Design review of a minibinder against ribosomal RNA methyltransferase H

A tyrosine near the start of a target helix is the landmark of this site, with several side chains of the starting binder gathered around it. The target is bacterial ribosomal RNA large subunit methyltransferase H, and the binder is a helical miniprotein of 69 residues. All structures and effects on binding here are a prediction model's presumably reasonable guesses, and none has been measured.

Target sequence: MALKIRILSPGKTKQRYLQEGIDDFLSRLSHYVSVEMVIVPAKIRKQNLPAEIILQKESEAFSKYLVRQNDLILLDAGGKLFSSEKFARFFEERMNSRISAIDFLIGGEWGLSDDLKSRADQMLSLSRMTFTHDLTRLILLEQIYRAFTILRGEPYHK

Starting binder: SGEERARIAFKAGQMRELEKFARQAALAGDKKTARIRRRAIEETIEQAGDEDMAREFEEFMEELEEELQ

Here is the predicted structure of the unmutated complex.
């Protein structure tokens, strides 16, 4: 059964060079796994709103795109840090458990709501450092690609 | 002070993570990805306005390029 990966993030990539990197990894990944980028409209422009309200509105927007049956993984600075090898095992375990799809969720400027965190199957951190949404998309795609090269025994990870 | 020491340690941890990401692409021989990641890291540091991190990252990249020649 083929695994599908969806990457849900707020807004489009703003910088052309980052989009080029994203497209390149999507092309490379197409040899291993189905990956879909899902842009969740995050048009909350009220700079005076409390963070709690912004987080609630973002949670509502994300919920419209989430698929109940999919494994839900949140990218959050407080999540578990994985080595490249552990990330490879993460995918292998889910494929062996016959999980058909994984939703990766990248939060907005204020992170992710408690509601989304309570619904998540796991929280993952790519780094102790908080990156922009655009860079986080690129890094996630590269780390997924690296994980699949490890699973296939192909030279990339060193 | 204890607060200043904690701030310095936090920055050092951030630098190590940035260097790790830059090194990973370079060691894989993935020149396009390494160039994109370097640019993105430099922009992240610039937006933070941290001149010490910018100088340290530039020095790191010079050393990395020499190492890989």

Binder helix 1 runs past target M129 and I139 toward Y156, while helix 2 lies against F25, E142 and that tyrosine, Y17. Substitutions always refer to the binder, and each candidate is compared with the parent sequence, the best design up to that point.

The first candidate, A28S with R55E, is expected to leave the complex about as strong as before. Serine at the end of helix 1 rests against target Y156 as alanine does, and position 55 in helix 3 has no lasting contact in either form. Binder Q14 picks up target M129, to no evident benefit. The parent sequence stays.

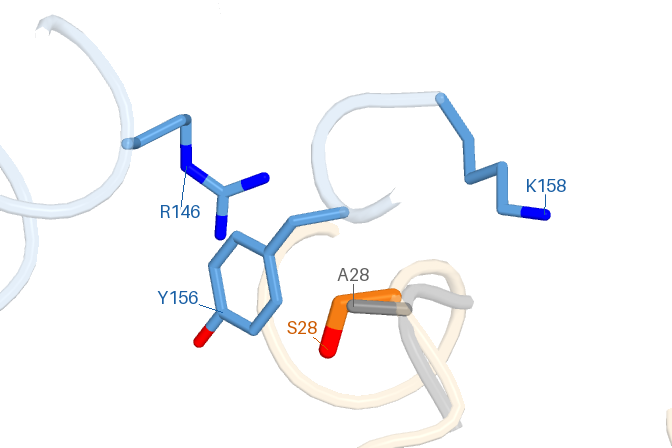
A28S beside target R146, Y156 and K158, with the old side chain gray, the new one orange and target residues blue. Each close-up shows one of several predicted models, with close polar atoms joined by dashes; the text follows the consensus of the predictions, so the two can differ.

For E17I with R39Q, the takeaway is that predicted binding deteriorates. In the parent sequence, E17 in helix 1 hydrogen bonds to target S127, and R39 in helix 2 lies against target Y17. Isoleucine cannot make that bond, but the candidate has no reliable placement and either substitution could be responsible. Neither is kept.

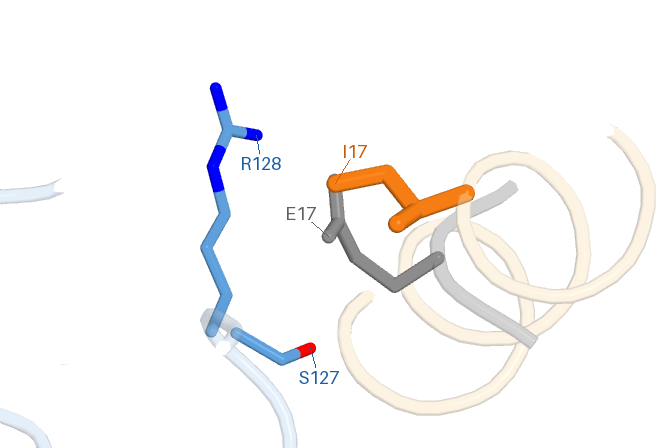
E17I laid onto the parent's pose, near target S127 and R128.

In simulations of the complex, A28S alone binds about as favorably as the parent sequence. Both small side chains touch target Y156, and the added hydroxyl finds no steady hydrogen bond in this setting. Alanine remains.

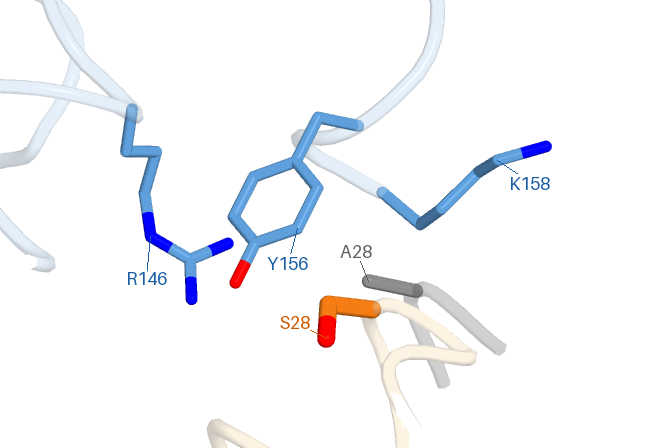
A28S with target R146, Y156 and K158.

E17Q with A28V is expected to weaken the complex, and is set aside. Glutamine removes the charge from the group that bonds to target S127, while branched valine needs more room against target Y156. With no dependable pose, these possible costs cannot be separated.

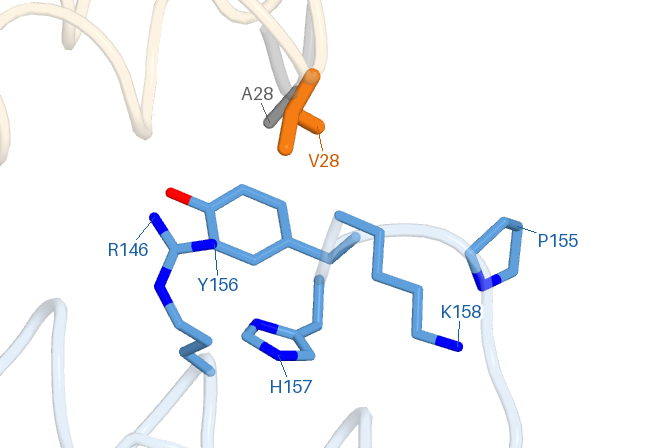
A28V near target R146 and the loop from P155 to K158.

For K32R, E43Y and Q47E, all in helix 2, predicted binding improves. Where lysine only grazes target E20 and D24, R32 lies against D24 and forms a salt bridge, plausibly helped by arginine's longer reach. Y43 keeps contact with target Y17 but gives up hydrogen bonds to it and to target Q15, and position 47 loses a faint touch on target T132.

Helix 1 also changes its contacts: binder F10 gains target M129 as binder L18 loses it, and binder Q14 meets target F131 and bonds to the T130 backbone. The salt bridge is an attractive explanation, though no substitution is isolated. All three enter the parent sequence.

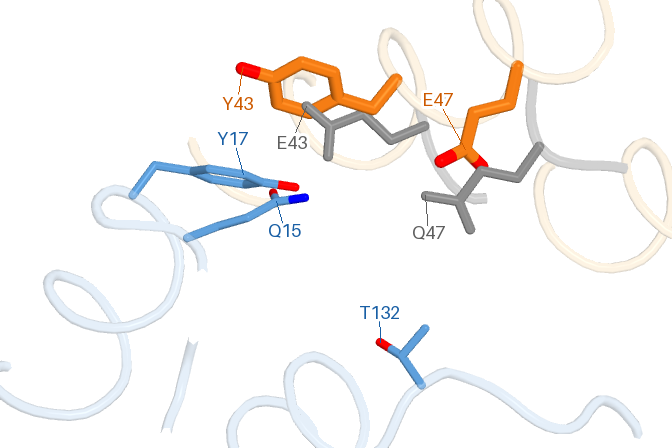
E43Y and Q47E with target Q15, Y17 and T132.

In simulations, the candidate with L18F, Q24N and R32Y binds far less favorably than the parent sequence, and it is dropped. Binder L18 in helix 1 nestles against target F131 and L135, where phenylalanine may be too bulky. Asparagine shortens a side chain that scarcely reaches target Q143 and R146, and tyrosine cannot keep the salt bridge to target D24. No trustworthy pose shows which matters most.

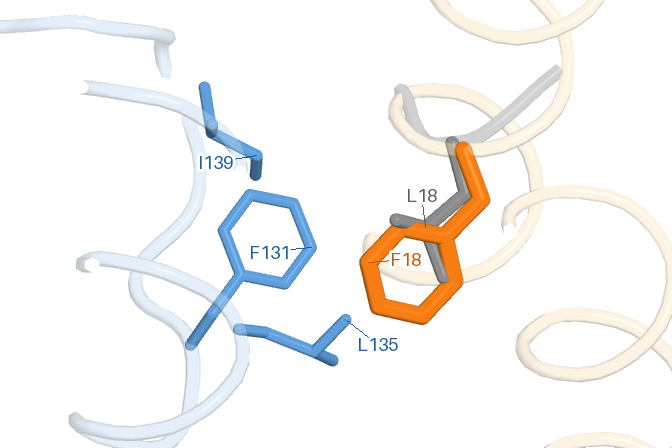
L18F laid onto the parent's pose, among target F131, L135 and I139.

A28S, made on the current parent sequence, is expected to strengthen the complex greatly. Serine still rests on target Y156, but now also hydrogen bonds to its backbone and to target R146. A helical turn away, binder Q24 gains bonds to target S84 and Q143 and, through its backbone, to R146. The same substitution is neutral in the starting binder, so the helix 2 changes may seat the binder where this network can form. S28 is carried forward.

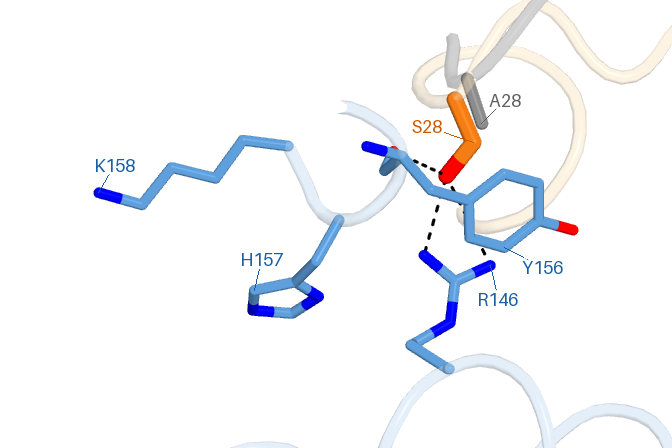
A28S with target R146, Y156, H157 and K158.

The takeaway for E17Q alone is that predicted binding deteriorates sharply. The glutamate bonds to target S127 and lies against M129, whereas the glutamine candidate cannot be placed with confidence. Since the side chains are nearly the same size, the negative charge may matter, perhaps because target R128 is nearby. E17 stays.

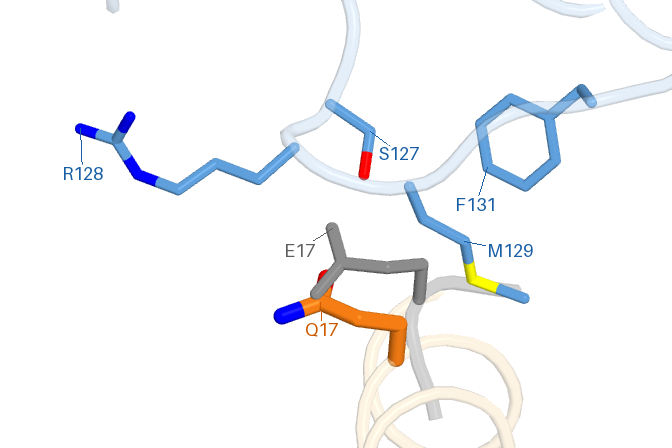
E17Q near target S127, R128, M129 and F131.

The modelled G13R candidate binds far less favorably than the parent sequence. Glycine in helix 1 only brushes target M129, and with arginine no clear binding arrangement emerges. The lack of a side chain may be what lets the helix approach this target loop. Glycine is retained.

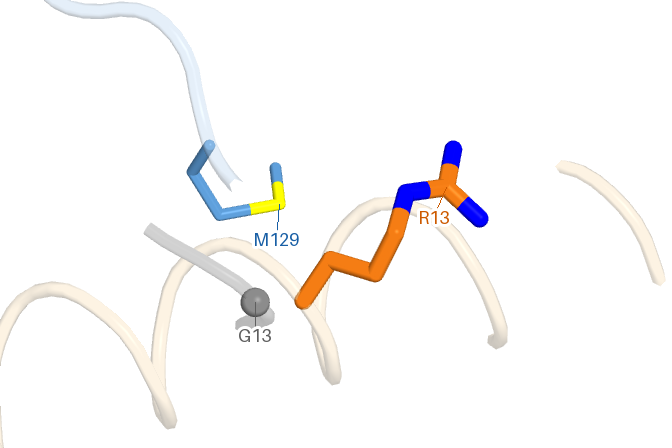
G13R laid onto the parent's pose, beside target M129.

Together, Q14E, I36S and R39Y are expected to weaken the complex greatly. Binder Q14 lies against target M129 and F131 and bonds to the T130 backbone, while binder I36 and R39 both contact target Y17. Glutamate lacks the amide's hydrogen bond donor, serine offers little nonpolar surface, and tyrosine replaces a flexible chain with a ring. Any could contribute, as the pose is uncertain, and none is kept.

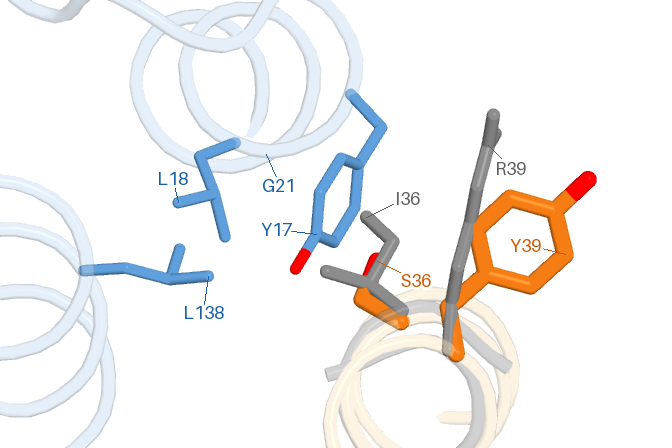
I36S and R39Y laid onto the parent's pose, near target Y17, L18, G21 and L138.

With G13F, predicted binding falls steeply, and the parent sequence stands. Glycine's light touch on target M129 gives way to a complex with no settled geometry. An aromatic ring might seem a good partner for methionine, but it fares as arginine does, suggesting that bulk is the problem.

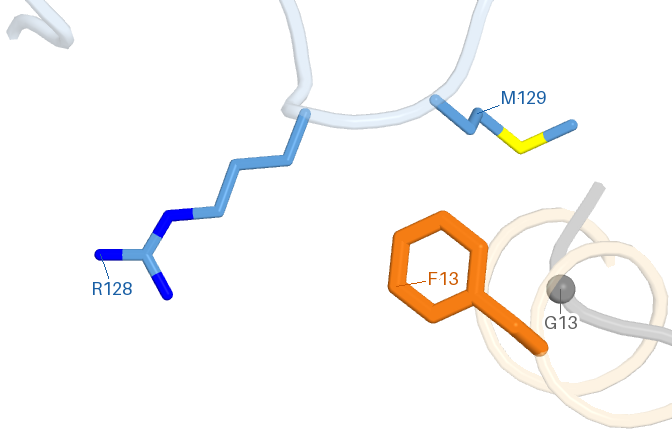
G13F beside target R128 and M129.

In simulations, D30E binds far less favorably than the parent sequence. From the loop between helices 1 and 2, the aspartate forms a salt bridge with target R28 and both touches and hydrogen bonds to target Y156. Glutamate preserves the charge yet yields no reliable pose, so these contacts probably depend on the shorter reach. D30 stays.

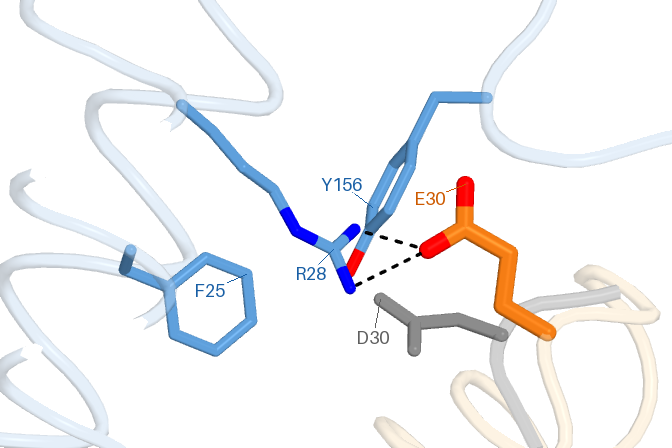
D30E with target F25, R28 and Y156.

Y43E, a return to the starting residue, is expected to strengthen the complex. Glutamate keeps the contact with target Y17 and restores hydrogen bonds to it and to target Q15. The earlier gain from three substitutions therefore probably owes more to K32R or Q47E than to the tyrosine. Binder E17 now touches target S127 without bonding to it, so that bond appears dispensable. E43 joins the parent sequence.

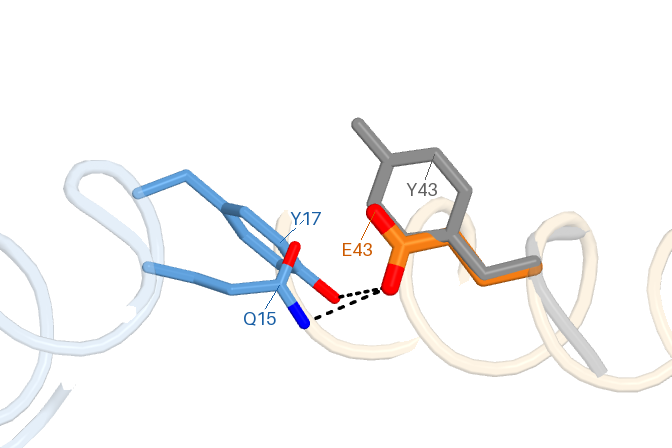
Y43E with target Q15 and Y17.

For R5E with R37Y, the takeaway is that predicted binding improves. R37 in helix 2 lies against target L138 and I139 and forms a salt bridge with E142. Y37 rests on I139 and E142 and hydrogen bonds to the latter, so its ring and hydroxyl seem to suit this partly nonpolar patch. Binder Q24 adds a bond to target R146. Position 5 in helix 1 has no steady contact either way, but its charge reversal may contribute. Both substitutions are carried forward.

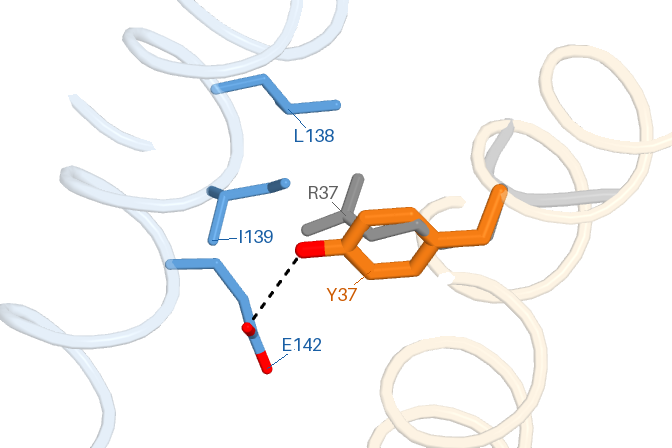
R37Y with target L138, I139 and E142.

The modelled candidate with G13F, F21T and Q24Y binds far less favorably than the parent sequence and is discarded. In helix 1, threonine removes the ring lying against target S127, I139 and Q143, and tyrosine replaces the amide bonded to target S84, Q143 and R146. The pose is unresolved, and because G13F is already damaging alone, little can be concluded about the other two.

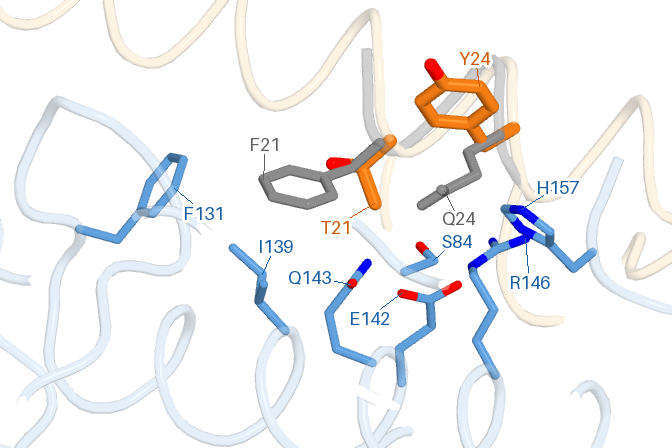
Q24Y and F21T near target S84, I139, Q143 and R146.

E43D is expected to leave the strength of the complex essentially unchanged. The shorter acid keeps the hydrogen bond to target Y17 but no longer packs against it, which suggests that this packing adds little. The parent sequence keeps E43.

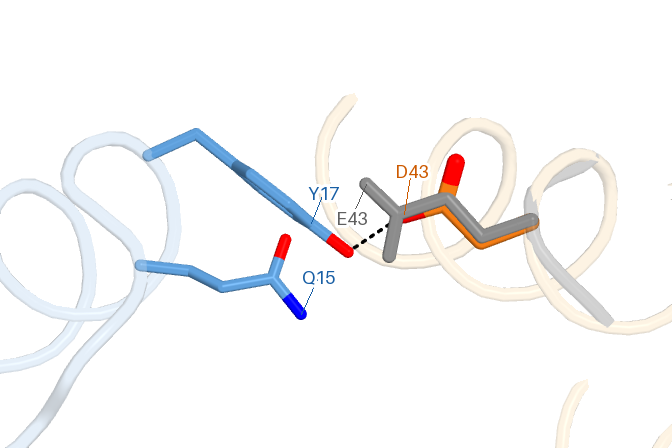
E43D with target Q15 and Y17.

For F21R, predicted binding deteriorates. Arginine still touches target I139 and finds a hydrogen bond to the L126 backbone, but loses the ring's contacts with S127 and Q143. Binder Q24 also loses its bonds to target S84 and Q143, and binder Q14 leaves target M129. The new bond apparently cannot repay these losses, and F21 remains.

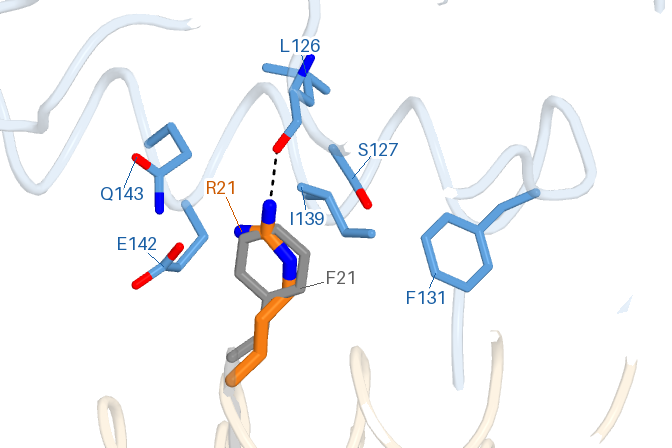
F21R among target L126, S127, I139 and Q143.

In simulations, F21Q with R39N binds far less favorably than the parent sequence. Glutamine only skims target I139, E142 and Q143, and binder Q24 loses its bonds to target S84 and R146, although binder Y37 gains target L138. N39 still lies against target Y17 as arginine does. This points toward the missing ring at position 21 without isolating it. Neither substitution is kept.

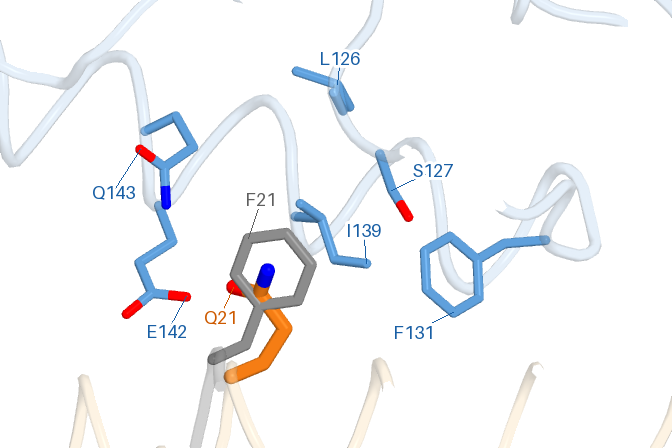
F21Q near target S127, I139, E142 and Q143.

Y37M with E43R is expected to leave the complex about as strong as it is. Methionine trades the tyrosine's contacts with target I139 and E142 for packing on L138. Arginine lies against target Y17 and hydrogen bonds to target Q15 in place of Y17. Both positions seem tolerant, though opposing effects could be cancelling. The parent sequence stays.

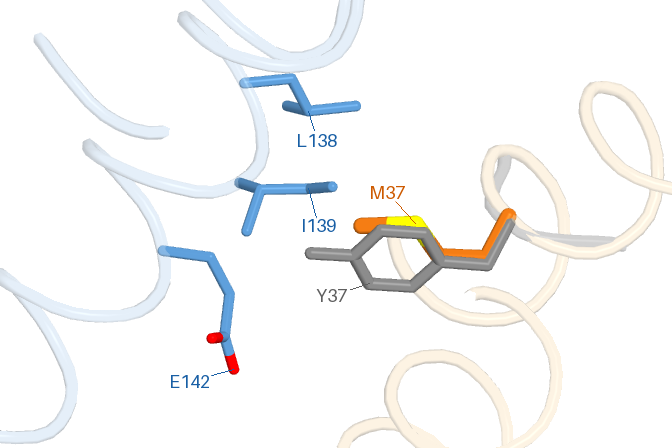
Y37M with target L138, I139 and E142.

The best design overall carries R5E, A28S, K32R, R37Y and Q47E. It has a confidently modelled interface and is predicted to bind far better than the starting binder.

Final binder: SGEEEARIAFKAGQMRELEKFARQAALSGDKRTARIYRRAIEETIEEAGDEDMAREFEEFMEELEEELQ

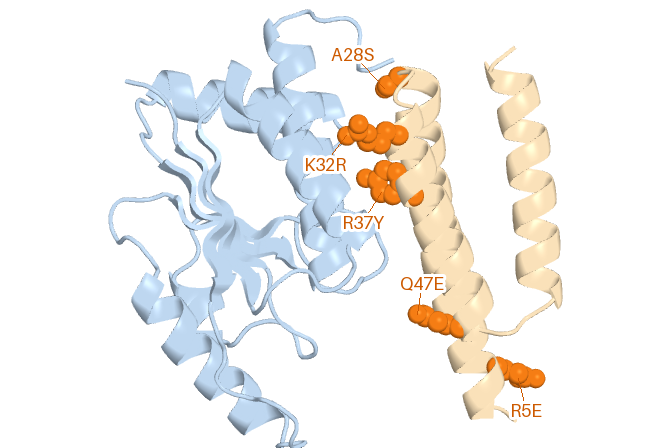
The whole final complex, with the target pale blue, the binder pale orange and side chains that differ from the start as orange spheres.

Against this target, the predictions favor a nonpolar center with precisely fitted polar contacts around it. On binder helix 1, that means leucine at 18 against target F131 and L135, and phenylalanine at 21 against target I139, where the ring also seems to support neighboring hydrogen bonds. Toward the target's M129 loop, they favor glycine at 13 and glutamate at 17, with binder Q14 bonding to the backbone. Toward target R146 and Y156, they favor an amide at 24, a small hydroxyl at 28 and the short acid at 30, which also pairs with target R28. The serine's predicted benefit appears only after helix 2 changes, so a neutral substitution can merit another look in a new background.

On helix 2, the favored design sets arginine at 32 against target D24, tyrosine at 37 against target I139 and E142, and binder I36 and R39 against target Y17. Position 43 appears to accept varied side chains that hydrogen bond to target Q15 or Y17. The predictions argue against bulk at binder position 13, removing the charge at 17, a polar replacement for the ring at 21, and a longer acid at 30.